The target was a plasmid stabilization protein from Sphingomonas.

Target sequence: MKLVWTGRARTDLDRVWLFLAERDIALADGVTREIQLRCDRLVEFPRIAPTVTRDIRQWSMPNIGYVVTYTIDGDQIRIRRVHHAQEDRERA

Starting binder sequence: DAERLLRLLSEDEFELLMRFVRRSGGRRRLAQASSRAEHVLIAVENMARFLQGGADDDDDDDEPPFTHDELVALVEIYKKLRRELRRQQ

The predicted pose of the binder on its target:
């Protein structure tokens, strides 16, 4: 399995970092690093998170308040979105 | 005063800020303004909207991704511009 970050997901991660870094750069580094480390684990456990629709999986990280959305496309795990949990609720 | 905001930025900071606006869906707003000072005001508004996650912008894969140092510079730029805007109010 190969992990691929979409352009939108990279922009989401930058947004997360910038949002947190306004208050605390060390917090921004720690949170975004944790998100990336957890996504790296998907190579070993691609189906760890439940599906929310057909192919789309949503992996919640309640301790830091972020959610990752990904798909499995053949041999690729594609990270599609990174959201703050409050943002996801407001859109729903 | 938009000119005061512009004077807070080095050329490298201005260029970095413009890359951010283009990558975060602000290309049309930049095209509608002709002065560098107006571009800086657009950038502050664009950053505020972007940080709230409400922007439904075009992904622009033509722009290179930001390094960590560039992201640090961006947050520093935003903070000083926002501070100056509040001082003017």
């Amino acid at each position: 399995m190969k992990l691929v970050w979409t352009g939108r997901a990279r922009t989401d991660l930058d947004r997360v970092w910038l949002f947190l870094a306004e208050r605390d750069i060390a917090l921004a580094d720690g949170v975004t690093r944790e998100i990336q480390l957890r996504c790296d684990r998907l190579v070993e456990f691609p189906r760890i998170a439940p599906t929310v629709t057909r192919d789309i999986r949503q992996w919640s990280m309640p301790n830091i308040g972020y959610v990752v959305t990904y798909t499995i496309d053949g041999d690729q795990i594609r990270i599609r979105r990174v959201h703050h949990a409050q943002e996801d609720r407001e859109r729903a | 005063d938009a000119e005061r905001l512009l004077r807070l930025l080095s050329e490298d900071e201005f260029e970095l800020l413009m890359r951010f606006v283009r990558r975060s869906g602000g290309r049309r707003r930049l095209a509608q303004a002709s002065s560098r000072a107006e571009h800086v005001l657009i950038a502050v508004e664009n950053m505020a909207r972007f940080l709230q996650g409400g922007a439904d912008d075009d992904d622009d894969d033509d722009e290179p991704p930001f390094t960590h140092d560039e992201l640090v510079a961006l947050v520093e730029i935003y903070k000083k511009l926002r501070r100056e805007l509040r001082r003017q109010q």

All structures and binding effects described here were computed, and only experiments could confirm them.

The first design put Phe50Tyr/Asp59Ile/Asp61Ala/Phe66His into the binder. Phe50, on helix 4, had packed against target Thr11 and Arg15. In the following loop, Phe66 grazed target Asp14 and neither aspartate made steady contact. By the score, the design was inferior to the starting binder, which remained the incumbent. Tyr50 kept the packing and added a hydrogen bond to the Thr11 backbone, while Ile59 reached target Arg8. These added contacts did not explain the loss.

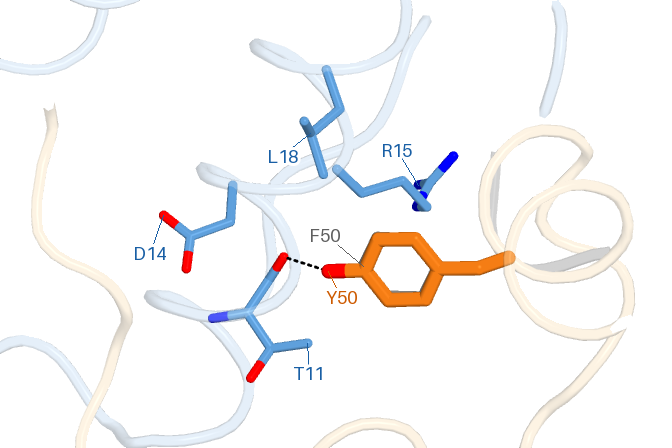
Phe50Tyr beside target Thr11, Asp14, Arg15 and Leu18, with the old side chain gray, the new one orange and the target's residues blue. Here and below, any dashes link polar atoms that lie close in one sampled model; the text counts only contacts that most of the models share.

Phe50Leu/Leu71Met changed Phe50 again, along with a helix 5 leucine that had rested on target Asp14, Trp17 and Leu18. This design was far inferior by the score and had no reliable predicted pose. Both replacements were hydrophobic, so side-chain shape probably mattered at one or both positions.

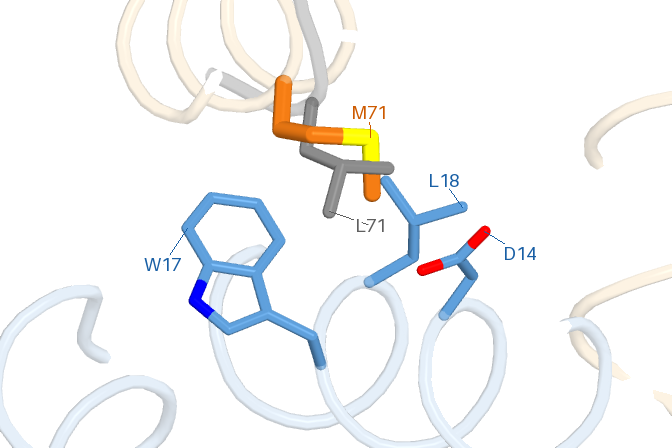
Leu71Met with target Asp14, Trp17 and Leu18.

In Arg23Lys/Val72His, the helix 2 arginine had lightly touched target Gly7, Arg10 and Thr11, and the helix 5 valine had packed on target Trp17. The score rated the pair inferior. Lys23 held no steady contact, although His72 touched both Trp17 and target Ile25, and binder Pro65 gained packing on Arg10. Lysine may have lacked arginine's reach, or the site beside Trp17 may have preferred a smaller residue.

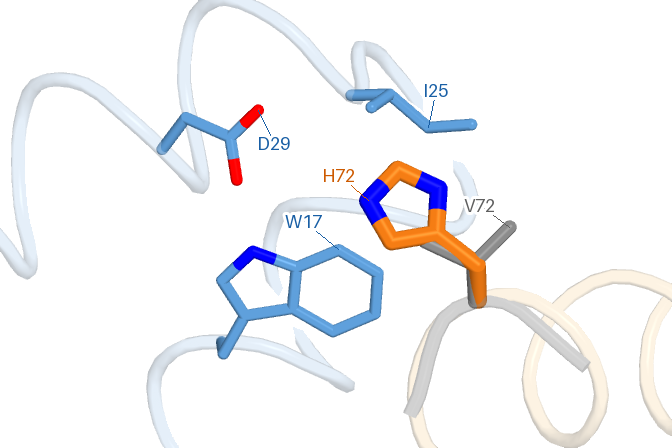
Val72His with target Trp17, Ile25 and Asp29.

Leu51Val/Lys79Glu replaced a helix 4 leucine lying against target Leu18 and Phe19, and a helix 5 lysine at the fringe of target Ala21 and Glu22. The result was inferior by the score. Val51 retained both partners and binder Phe50 picked up Leu18, while Glu79 only brushed Glu22. Valine perhaps filled the hydrophobic patch less well, and the two neighboring glutamates may have repelled each other.

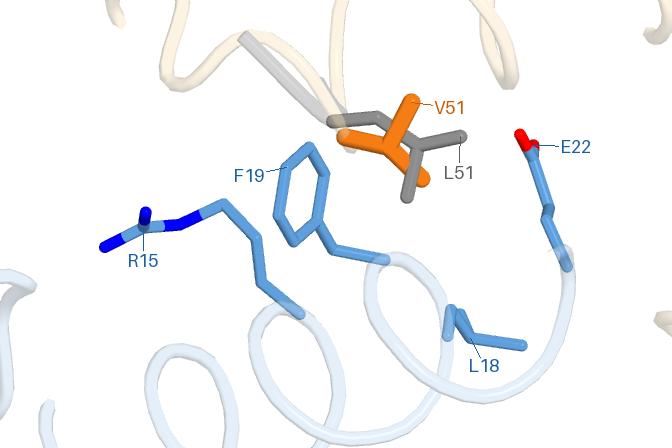
Leu51Val with target Arg15, Leu18, Phe19 and Glu22.

Arg23Leu/Phe50Lys altered the arginine near target Gly7, Arg10 and Thr11 and the ring packed on target Thr11 and Arg15. By the score it was far inferior, and the binder could not be placed with confidence. A positive lysine beside Arg15 was a plausible cause, though the loss of Arg23 could also have contributed.

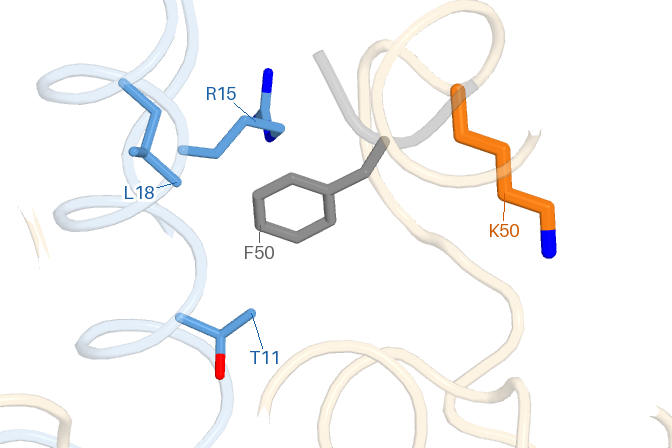
Phe50Lys, overlaid on the incumbent's pose, with target Thr11, Arg15 and Leu18.

Next came Gly54Trp/Phe66Arg/His68Trp/Leu71Trp. Loop residue Gly54 had no steady partner, and Phe66 skimmed target Asp14. On helix 5, His68 hydrogen-bonded to target Asp29 and Leu71 packed on target Asp14, Trp17 and Leu18. The design proved far inferior by the score, with no trustworthy pose. The tryptophans at 68 and 71 may have been too bulky to let helix 5 settle onto the target.

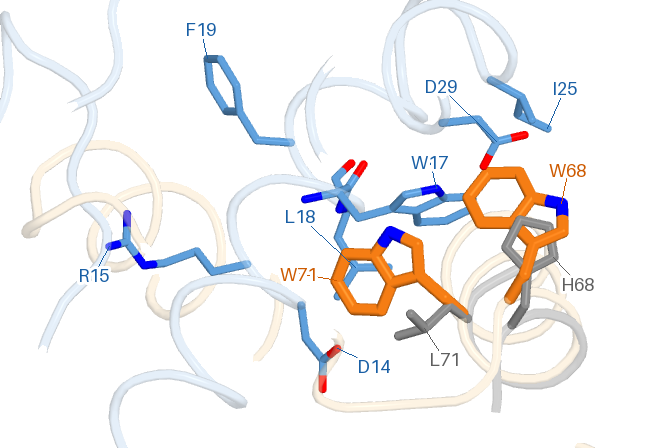
Leu71Trp and His68Trp, overlaid on the incumbent's pose, with target residues including Trp17, Leu18 and Asp29.

Asp59Val/His68Arg combined a loop position lacking steady contact with the histidine bonded to target Asp29. It was superior by the score and became the incumbent. Arg68 formed a salt bridge with Asp29, Val59 packed on target Arg8 and Thr11, and binder Phe50 gained a backbone hydrogen bond to target Arg15. A full positive charge probably suited the carboxylate better than histidine had, and valine offered a small nonpolar surface to Arg8 and Thr11. Either mutation could have supplied the gain.

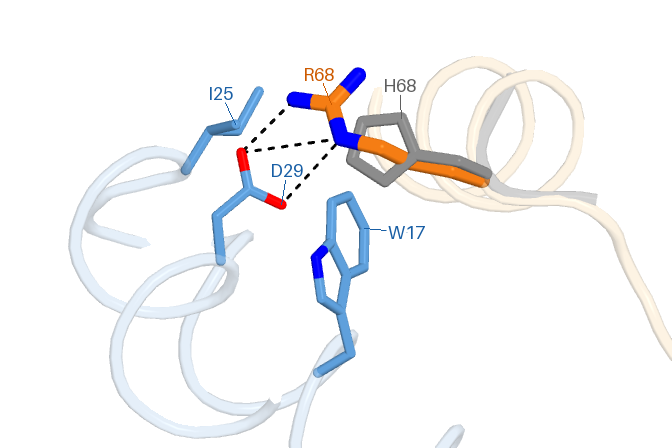
His68Arg with target Trp17, Ile25 and Asp29.

Met47Leu/Leu51Tyr/Leu71Trp/Tyr78Glu spanned helices 4 and 5. Met47 and Tyr78 had made glancing contact with target Leu18 and Glu22, respectively. Leu51 had packed on target Leu18 and Phe19, and Leu71 on target Asp14, Trp17 and Leu18. The score put this design far below the incumbent, and no dependable pose emerged. Two large rings may have crowded Leu18, while Glu78 would have brought a like charge near Glu22.

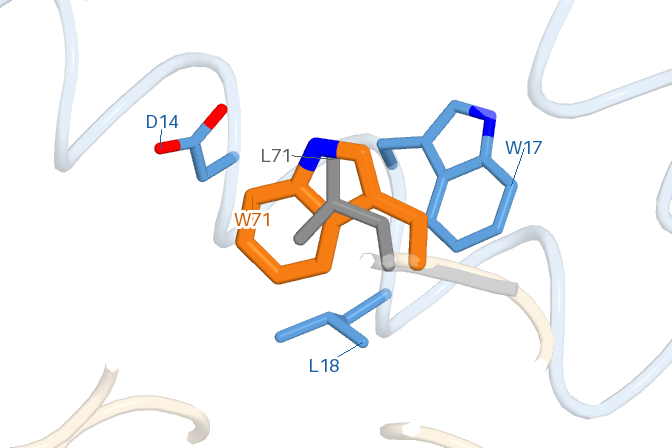
Leu71Trp with target Asp14, Trp17 and Leu18.

Leu51Met/Pro65Ser exchanged the leucine on target Leu18 and Phe19 and a loop proline that just reached target Arg10. The score judged it superior, and both mutations were carried forward. Met51 kept both partners, Ser65 had no steady contact, and binder Phe20 gained packing on Leu18. Flexible, unbranched methionine may have fitted the patch more comfortably, although a loop freed of its proline could also have helped.

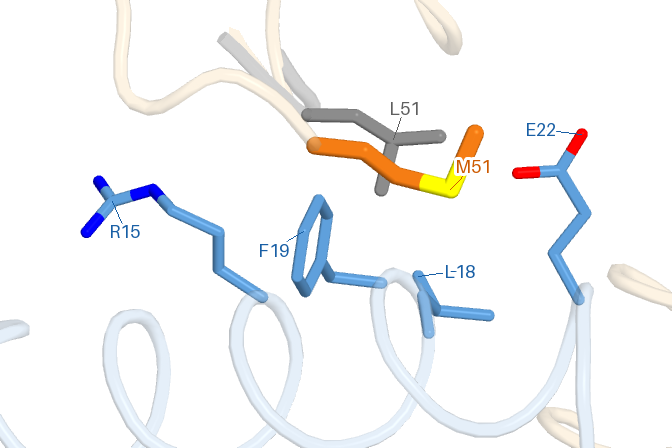
Leu51Met with target Arg15, Leu18, Phe19 and Glu22.

Met51Asn/Lys79Gln placed amides where methionine had covered target Leu18 and Phe19 and where lysine by then packed on target Glu22. This design was inferior by the score. The pose shifted, leaving Asn51 against Phe19 and target His84, and Gln79 scarcely touching Glu22. Binder Phe50 moved from target Thr11 and Arg15 to Phe19. A short polar residue was probably a poor cover for Leu18, and the lysine's charge may also have been missed.

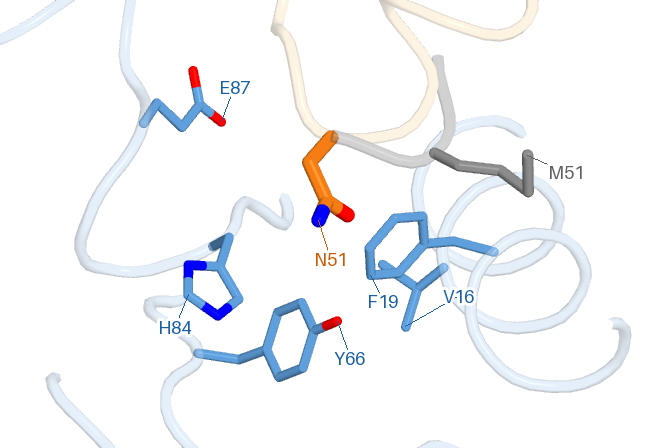
Met51Asn, with the old binder overlaid on the new pose, near target Val16, Phe19, Tyr66, His84 and Glu87.

Ile42Val/Ala48Ser involved two helix 4 residues with no steady target contact. By the score it was about level with the incumbent, which was kept. Neither new residue engaged the target, which probably explained the tolerance. A salt bridge appeared between binder Asp61 and target Arg8 without evident benefit.

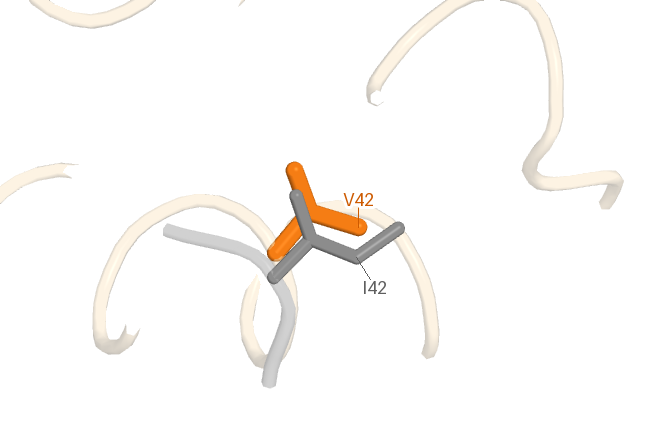
Ile42Val, with no target residue close enough to be drawn.

Arg23Met/Val72Leu replaced an arginine by then hydrogen-bonded to target Thr11 and the valine on target Trp17. It came out inferior by the score. Met23 only grazed Thr11, while Leu72 touched Trp17 and target Ile25. Binder Val59 gained a backbone hydrogen bond to target Arg8, and binder Arg82 a salt bridge to target Glu22. The lost Thr11 bond was a likely cost, but as with Arg23Lys/Val72His, it could not be separated from the enlargement at 72.

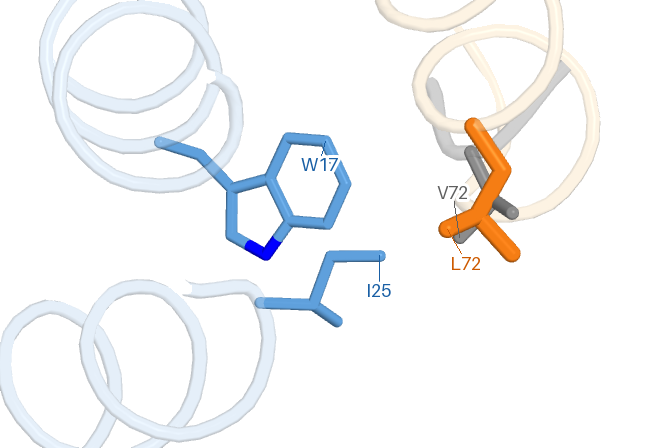
Val72Leu with target Trp17 and Ile25.

In Met51Trp/Gln52Leu/Phe66Ala/Lys79Arg, Met51 had packed on target Leu18 and Phe19, and Lys79 on target Glu22. Phe66 had brushed target Asp14, and Gln52 had no steady partner. The score found this design far inferior. The binder shifted and Trp51 made no lasting contact, while binder Phe50 lost Leu18 and binder Val75 lost Glu22. Arg79 hydrogen-bonded to the backbone of target Ala21 and Glu22, but this apparently could not offset the lost packing. Tryptophan was probably too large for the methionine's site.

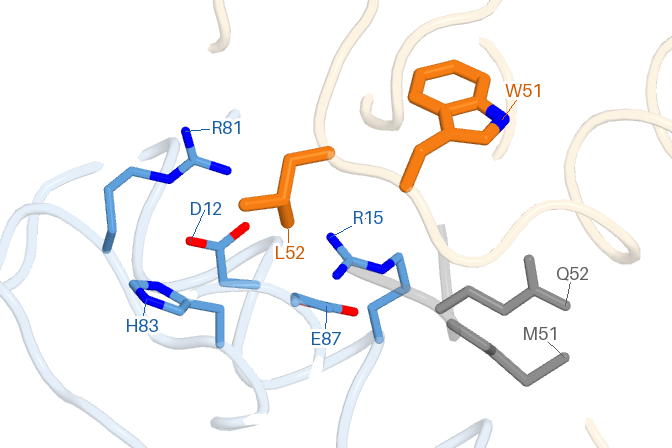
Met51Trp and Gln52Leu, with the old binder overlaid on the new pose, near target Asp12, Arg15, Arg81, His83 and Glu87.

Met51Leu/Leu74Ala restored the original residue over target Leu18 and Phe19 and shortened a helix 5 leucine at the edge of Leu18. The outcome was far inferior by the score. Leu51 kept both partners, Ala74 lost touch with the target, and binder Arg23 lost its hydrogen bond to target Thr11. Since earlier incumbents had tolerated Leu51, the size of the drop suggested that Leu74 mattered, perhaps by supporting the binder's own helix packing.

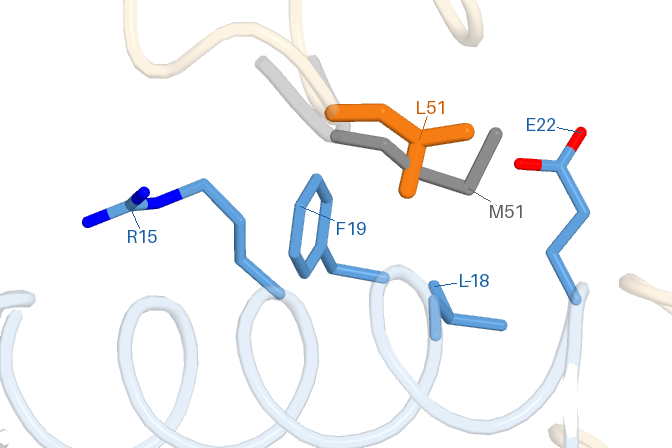
Met51Leu with target Arg15, Leu18, Phe19 and Glu22.

Phe66Ile/Arg68Glu changed the loop residue grazing target Asp14 and the arginine paired with target Asp29. Far inferior by the score, this design yielded no credible pose. Turning a salt bridge into two facing negative charges was the likeliest cause, although Ile66 was not tested alone.

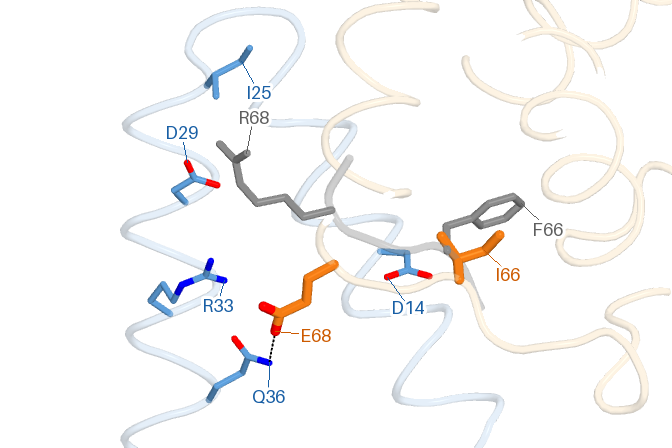
Arg68Glu and Phe66Ile with target Asp14, Ile25, Asp29, Arg33 and Gln36.

Ser24Ile/Asp58Glu/Phe66Pro/Arg82Lys altered three residues without steady contact in the incumbent, plus Phe66 at the margin of target Asp14. By the score it was superior, and all four mutations were kept. Pro66 packed on Asp14, and Lys82 formed a salt bridge with target Glu22, as Arg82 had in the starting binder. Ile24 and Glu58 lightly touched target Thr11 and Arg8, respectively. Some packing was lost, including binder Met51 on target Phe19 and binder Phe50 on target Leu18. Proline may have steadied the loop just before helix 5 while lysine secured the charge pair, but neither effect was isolated.

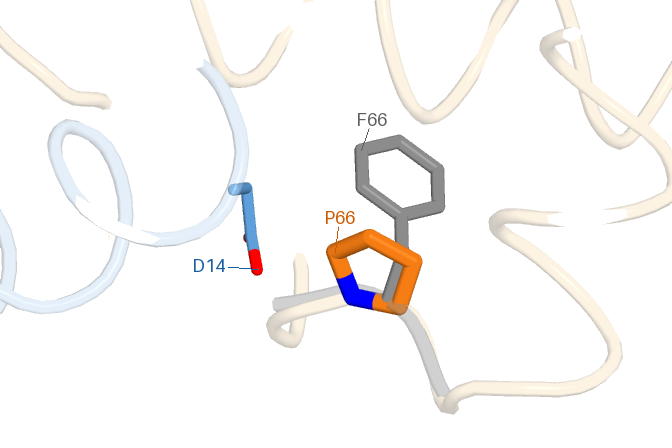
Phe66Pro with target Asp14.

Ile24Ser/Phe50Tyr/Ser65Asp/Lys79Met followed. Ile24 had skimmed target Thr11, Phe50 had packed on target Thr11 and Arg15, Ser65 had come to rest on target Arg10, and Lys79 lay on target Glu22. The score ranked it far inferior. Tyr50 hydrogen-bonded to the backbone of Thr11 and Arg15, Asp65 made a salt bridge with Arg10, and Met79 still packed on Glu22. However, Ser24 lost contact, binder Val59 left Thr11, and binder Arg23 lost a hydrogen bond to the target Gly7 backbone. The new polar bonds may not have repaid these losses and the removal of a positive charge beside Glu22.

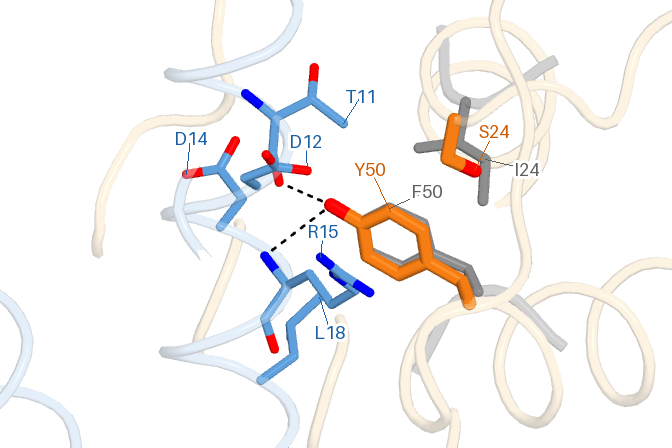
Phe50Tyr and Ile24Ser with target Thr11, Asp12, Asp14, Arg15 and Leu18.

The best design overall carried Ser24Ile/Leu51Met/Asp58Glu/Asp59Val/Pro65Ser/Phe66Pro/His68Arg/Arg82Lys. It was far superior to the starting binder by the score, and its interface was predicted with confidence.

Final binder sequence: DAERLLRLLSEDEFELLMRFVRRIGGRRRLAQASSRAEHVLIAVENMARFMQGGADDEVDDDEPSPTRDELVALVEIYKKLKRELRRQQ

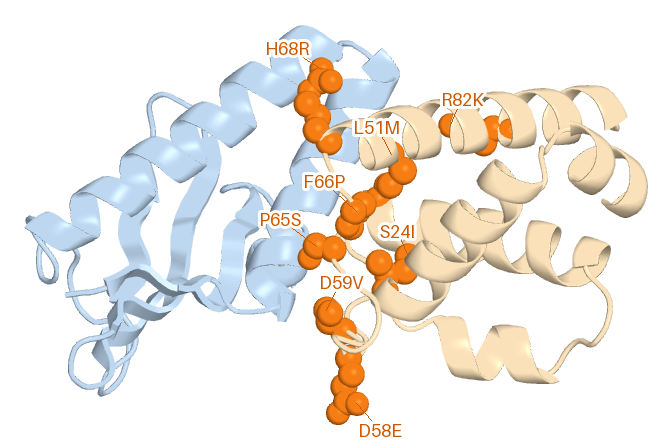
The whole final complex, with the target pale blue, the binder pale orange and side chains that differ from the start as orange spheres.

The predictions favored a closely fitted hydrophobic center around target Trp17 and Leu18. Binder Phe20, Met51 and Leu71 covered Leu18, while Leu71, Val72 and Val75 lay on Trp17. Beside them, binder Phe50 supplied a plain aromatic ring against target Thr11 and Arg15. Position 51 did best with flexible methionine, 71 with leucine and 72 with compact valine, and Leu74 appeared worth keeping despite its slight contact.

Around that center, the predictions favored complementary charge, with binder Arg68 facing target Asp29, Lys79 and Lys82 near target Glu22, and Asp56 paired with target Arg81. Binder Arg23 provided hydrogen bonds to target Gly7 and Thr11. The binder's loop contributed compact side chains, with Val59 on target Arg8 and Thr11 and Pro66 on target Asp14.

The predictions disfavored designs with large rings at binder positions 51 or 71, any tested replacement of Phe50 or Arg23, or acidic residues facing target Glu22 or Asp29. Extra hydrogen bonds and contacts did not reliably improve a design. Because every design combined mutations, these preferences remained inferences about individual positions.